Q: The target is a plasmid stabilization protein from Bacteria candidate phyla, and the binder is a small designed protein.

Target sequence: MQIRYHKNFEKHFRLLPEKLKQKTKFIIARFIQEPTHSSLRNHPLTGRLKGKRAISVTGNLRIIFEEYNNYVIVLMLDIGTHNQIY

Starting binder sequence: MTKAEKAREELLKLIDFEKVEKTKFWVDLEIDDDDSLELDFFSDDNRLIKFWIPKKGEYLFWAFKGVTLEEEKKFKTFEEFKEKAVKFAKEIIQ

Structures and binding outcomes alike are computed estimates here, and only experiments could confirm them. Round one makes a single mutation in the binder's strand 2, F42->I. What does F42 do, and what follows?

A: The binder's F42 lies against the target's K19, K23 and F26. With isoleucine there, predicted binding is improved, so F42->I enters the working design. I42 itself keeps only K23, but its surroundings shift: the binder's W26 now hydrogen-bonds to the target's Q22 and packs on K23, and the backbone of S43 also bonds to Q22. In exchange, D28 gives up its salt bridge with K19. Perhaps the smaller, still greasy side chain leaves its neighbors room to resettle.

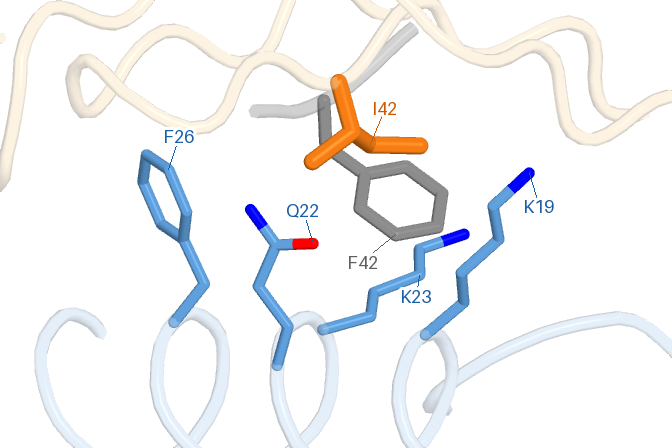
F42->I in the binder, with the old side chain in gray, the new one in orange and the target's K19, Q22, K23 and F26 in blue. Dashes in these pictures mark polar contacts in a single prediction; some don't hold up in repeat predictions, and the text doesn't count them.

Q: Next is D32->P, in a loop of the binder. What is D32 touching?

A: It forms salt bridges with the target's R41 and R62 and packs on G59. The mutation is predicted to be deleterious, and the working design stays as it was. P32 still packs on G59, and the binder's E30 picks up hydrogen bonds to T58 and to the backbone of G59 and N60. Those gains don't seem to make up for the lost negative charge, which probably suits a spot beside two arginines.

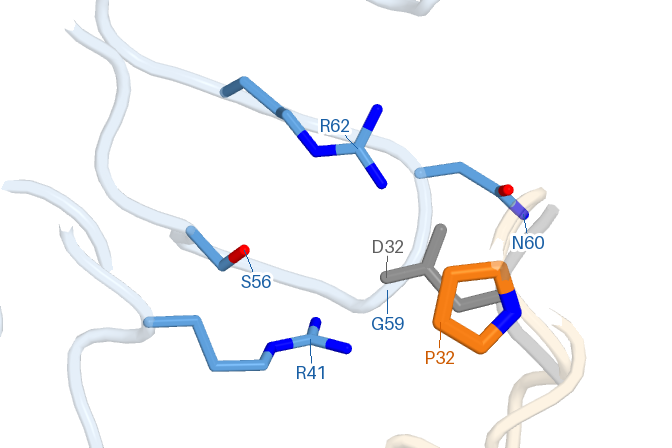
D32->P in the binder, near the target's R41, S56, G59, N60 and R62.

Q: The following round turns to strand 4, with F64->L. What changes?

A: F64 packs on the target's R30. Predicted binding is strongly reduced by leucine, and the mutation is dropped. The model can't settle the variant against the target with any confidence, so there are no new contacts to read. Leucine is greasy but has no aromatic ring to lay against an arginine, which may be part of the problem.

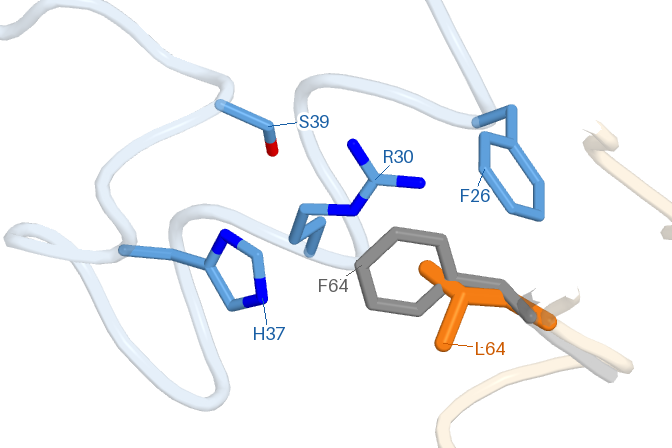
F64->L in the binder, near the target's F26, R30, H37 and S39.

Q: W62 sits on the same strand. What does W62->Y do?

A: The tryptophan packs on the target's H37 and S39. Swapping it for tyrosine is predicted to be highly deleterious, so W62 stays. Again the model offers no reliable placement. Tyrosine is aromatic too, but smaller, so the site may depend on tryptophan's greater bulk.

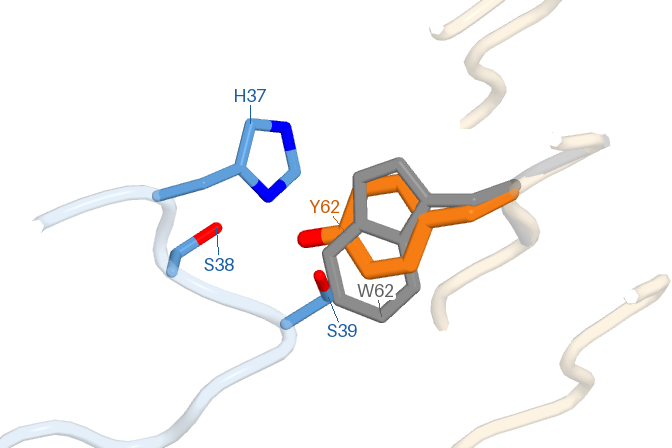
W62->Y in the binder, laid onto the earlier design's pose, near the target's H37, S38 and S39.

Q: Back to position 64, this time with F64->Y. Does keeping the ring matter?

A: The working design still has F64 packed on the target's R30, and tyrosine keeps that ring while adding a polar hydroxyl. Even so, predicted binding drops sharply, and the working design is unchanged. The variant has no trustworthy pose. A ring alone is evidently not enough here; the added polarity may be unwelcome.

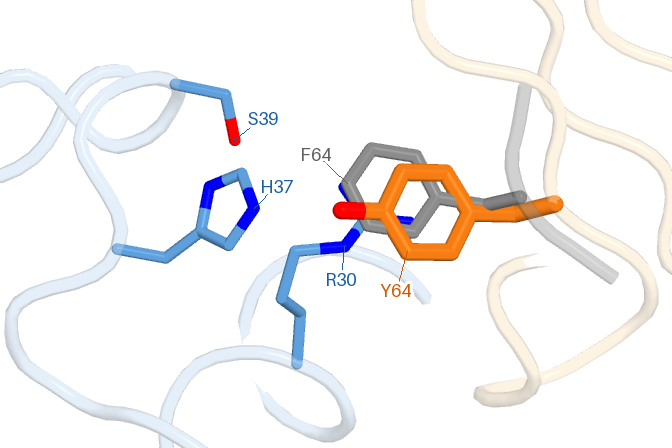
F64->Y in the binder, near the target's R30, H37 and S39.

Q: Now two mutations arrive together: D44->E in a loop and L48->F in strand 3. What were those residues doing?

A: D44 hydrogen-bonds to the target's Q22, while L48 only grazes F26 and R30. Together the changes are predicted to be deleterious, and neither is kept. F48 does gain broad packing, on K23, F26, I27 and R30. However, E44 nearly loses touch with Q22, W26 loses its hydrogen bond to Q22, and E38 trades its salt bridge with K23 for one with R41. The larger ring may gain its contacts at its neighbors' expense, though the pair can't show which mutation does the harm.

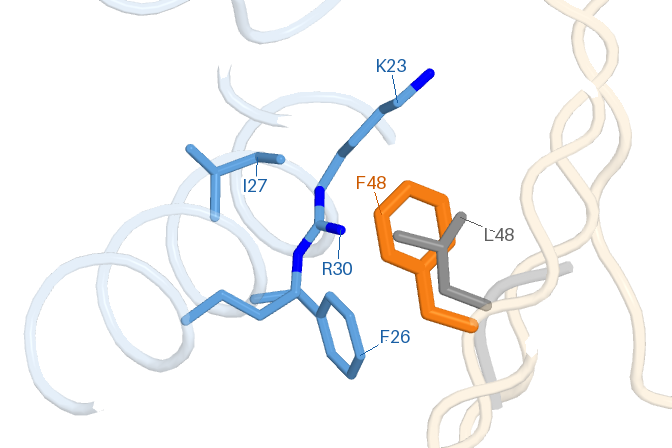
L48->F in the binder, near the target's K23, F26, I27 and R30.

Q: Another pair, both in strand 2: E38->K and D40->T. What is at stake?

A: Both acids form salt bridges with the target's K23, and E38 also packs on and hydrogen-bonds to T58. Predicted binding is reduced by a wide margin, and both acids remain. No dependable pose comes back. The likely reason is charge: the pair removes two negative groups beside a lysine and adds a positive one. How the blame divides is unknown.

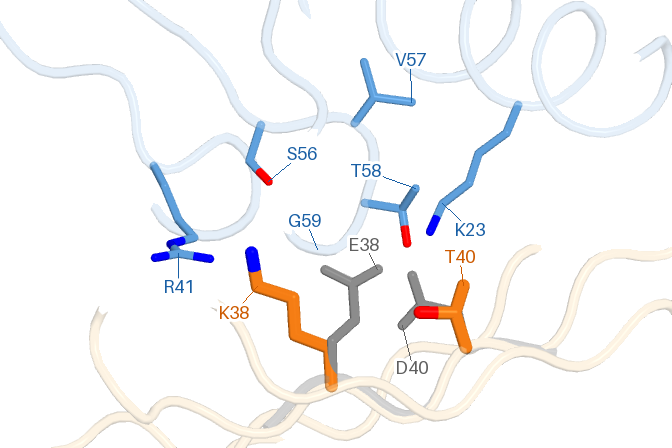
E38->K and D40->T in the binder, laid onto the earlier design's pose, near the target's K23, R41, S56, V57, T58 and G59.

Q: W62 comes up again, now as W62->Q. How does a polar chain fare?

A: The tryptophan's packing on the target's H37 and S39 is what glutamine would have to replace. The mutation is predicted to be severely deleterious and isn't adopted, and the binding pose is too uncertain to interpret. Glutamine, like tyrosine before it, is smaller than tryptophan, and it lacks a ring as well. Both results fit a need for a large side chain.

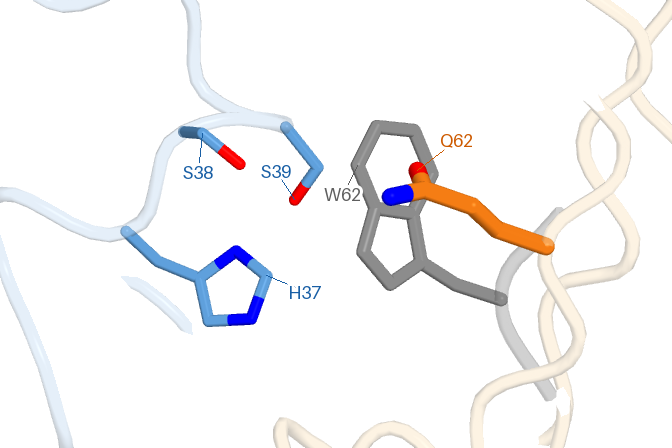
W62->Q in the binder, near the target's H37, S38 and S39.

Q: The next round combines D32->P with F64->L. Each has been tried alone; what about together?

A: D32 still bridges to the target's R41 and R62 and packs on G59, and F64 still packs on R30. As a pair, the mutations give improved predicted binding, and both join F42->I in the working design. P32 now packs on R41 as well as G59, L64 packs on F26, and the binder's W52 reaches S39. Yet W26 loses its hydrogen bond to Q22, and E21 its salt bridge with K19. The contacts don't explain why two changes that are harmful singly should help together. The lesson is that a mutation's effect depends on its background.

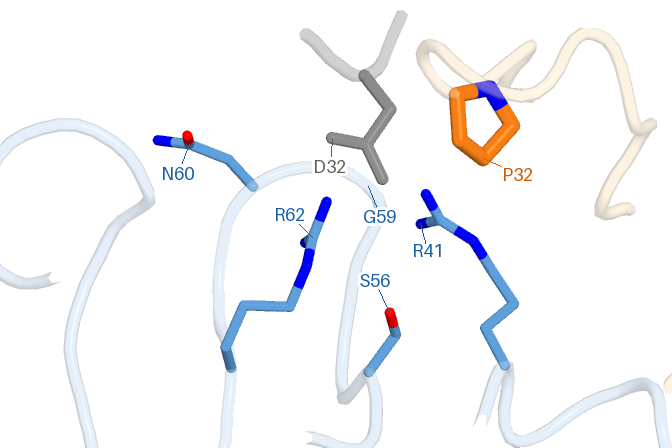
D32->P in the binder, near the target's R41, S56, G59, N60 and R62.

Q: Then E30->Q in strand 1 arrives with V67->I in a loop. What do they replace?

A: E30 hydrogen-bonds to the backbone of the target's G59. V67 packs on A29, and its own backbone bonds to Q33. The pair is predicted to be beneficial, and both mutations are carried forward. Q30 packs on G59 instead of bonding to it, while I67 repeats the contacts of V67. Elsewhere, D28 gains a hydrogen bond to T58, and D40 packs on K23. Isoleucine's extra greasy bulk may help beside A29, but the two effects can't be separated.

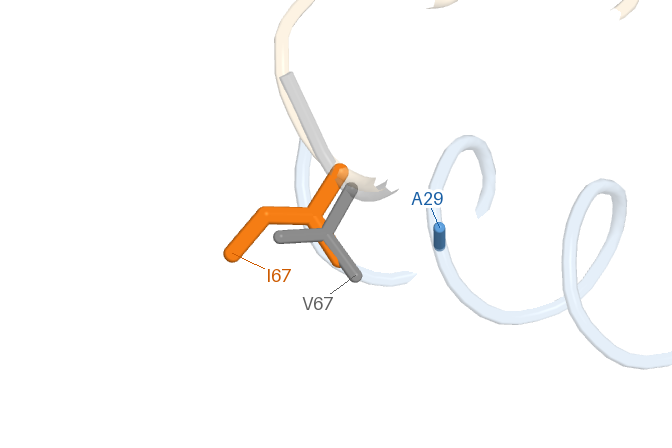
V67->I in the binder, near the target's A29.

Q: What about D34->W, in the loop after strand 1?

A: D34 packs on the target's R41 and forms a salt bridge with it. Tryptophan is predicted to be strongly deleterious there, and D34 is retained. The model finds no convincing placement. The simplest inference is that a large neutral side chain can't replace a small acid facing an arginine.

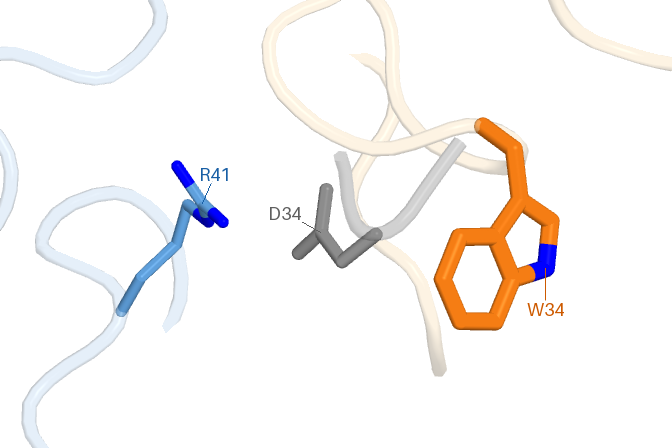
D34->W in the binder, laid onto the earlier design's pose, near the target's R41.

Q: Another double change: W26->K in strand 1 and D33->Q in the loop. What do they disturb?

A: W26 packs on the target's K19 and hydrogen-bonds to Q22; D33 forms salt bridges with R41 and R62. Predicted binding falls steeply, so neither mutation is accepted, and no firm pose emerges. Charge is a plausible cause, since the pair puts a lysine near the target's K19 and removes an acid from beside two arginines. Which change matters more remains open.

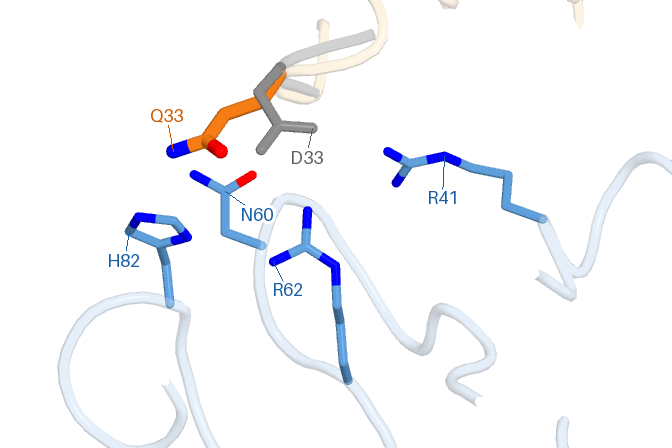
D33->Q in the binder, laid onto the earlier design's pose, near the target's R41, N60, R62 and H82.

Q: D34->E keeps the negative charge at that loop position. Is that enough?

A: The aspartate's partner is still the target's R41, through both packing and a salt bridge. Glutamate is predicted to be markedly deleterious, and the working design keeps D34. The pose is again unreliable. As the charge is preserved, the extra length of glutamate is the likeliest culprit: the loop seems to want a short acid.

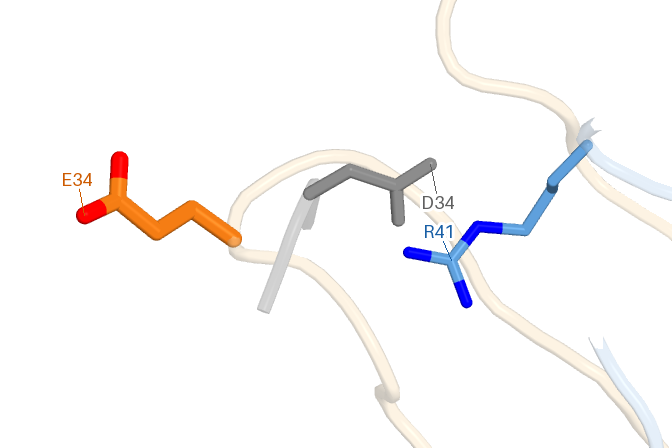
D34->E in the binder, laid onto the earlier design's pose, near the target's R41.

Q: Next come Q30->M and D34->N together. What does each original residue contribute?

A: Q30 packs on the target's G59, and D34 holds R41 by packing and a salt bridge. The combination sharply weakens predicted binding and is set aside, without a usable pose. Asparagine is close to aspartate in size but carries no charge, so losing the attraction to R41 may matter. The role of methionine can't be isolated.

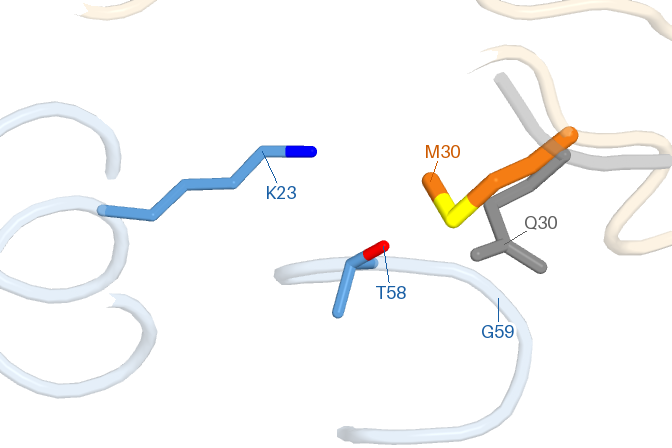
Q30->M in the binder, laid onto the earlier design's pose, near the target's K23, T58 and G59.

Q: D40->F and L64->H are also paired, in strands 2 and 4. What do they give up?

A: D40 packs on the target's K23 and forms a salt bridge with it; L64 packs on F26. Predicted binding is much reduced, and both residues stay. The variant can't be placed with confidence. The pair takes an acid away from a lysine and puts a more polar side chain beside a phenylalanine; either could hurt, and the result doesn't say which.

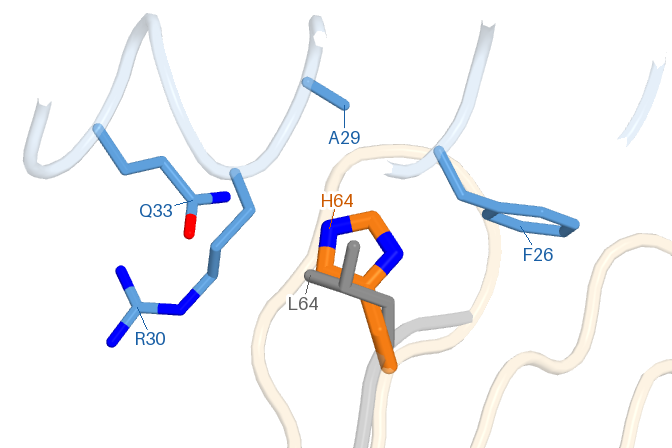
L64->H in the binder, laid onto the earlier design's pose, near the target's F26, A29, R30 and Q33.

Q: And D40->P, by itself?

A: The same packing and salt bridge with the target's K23 are at risk. Proline is predicted to be heavily deleterious, and D40 is kept, with no clear pose for the variant. Here the change stands alone, so the loss falls on position 40 itself. Proline can't supply the negative charge that K23 appears to favor.

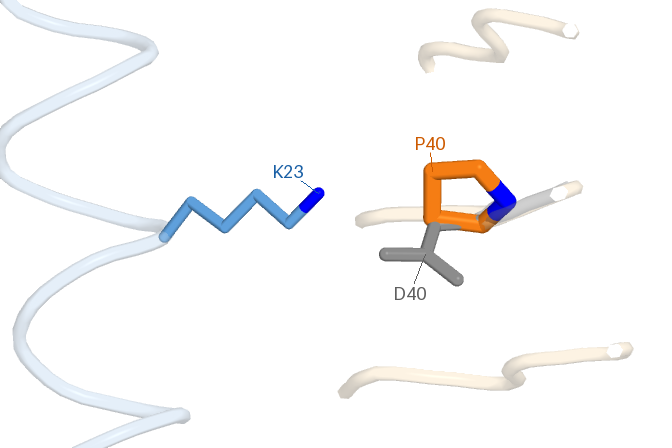
D40->P in the binder, laid onto the earlier design's pose, near the target's K23.

Q: Which design is best overall?

A: The one that carries F42->I, D32->P, F64->L, E30->Q and V67->I. Its predicted binding is far better than the starting design's, and its modelled interface is confident.

Final binder sequence: MTKAEKAREELLKLIDFEKVEKTKFWVDLQIPDDDSLELDFISDDNRLIKFWIPKKGEYLFWALKGITLEEEKKFKTFEEFKEKAVKFAKEIIQ

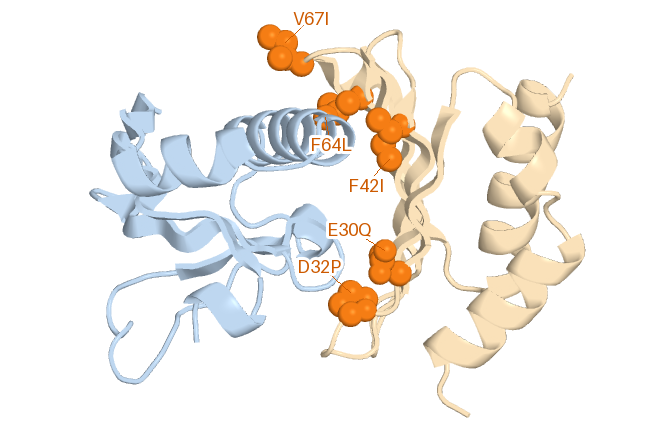
The whole final complex, with the target in pale blue, the binder in pale orange and the side chains that differ from the start as orange spheres.

Q: So what does this target want from a binder?

A: The predictions favor acids facing its basic patch. D40 meets the target's K23, and every replacement tried there does badly, including proline alone. E38 and D28 bridge to K23 as well. D34 faces R41 and looks the most exacting: a longer acid and a bulky neutral residue each fail alone, and the uncharged asparagine fails in a pair. D33 bridges to R41 and R62, though its only test came alongside W26->K.

Around the target's F26, the predictions favor medium-sized greasy side chains: I42, L48 and L64. Position 64 needs care, since leucine does badly alone and is part of a gain with P32. W62, near R30 and S39 in the final model, should stay a tryptophan, as both smaller replacements fail. I67 suits the spot beside A29, and Q30 the one beside G59, but those two were only tested together.

What to avoid is removing acids near K23 and R41, adding positive charge there, shrinking W62, or assuming that more packing means better binding: F48 gains contacts in a pair that is still predicted to be worse. Nor should a mutation that fails alone be ruled out for good, as D32->P and F64->L show.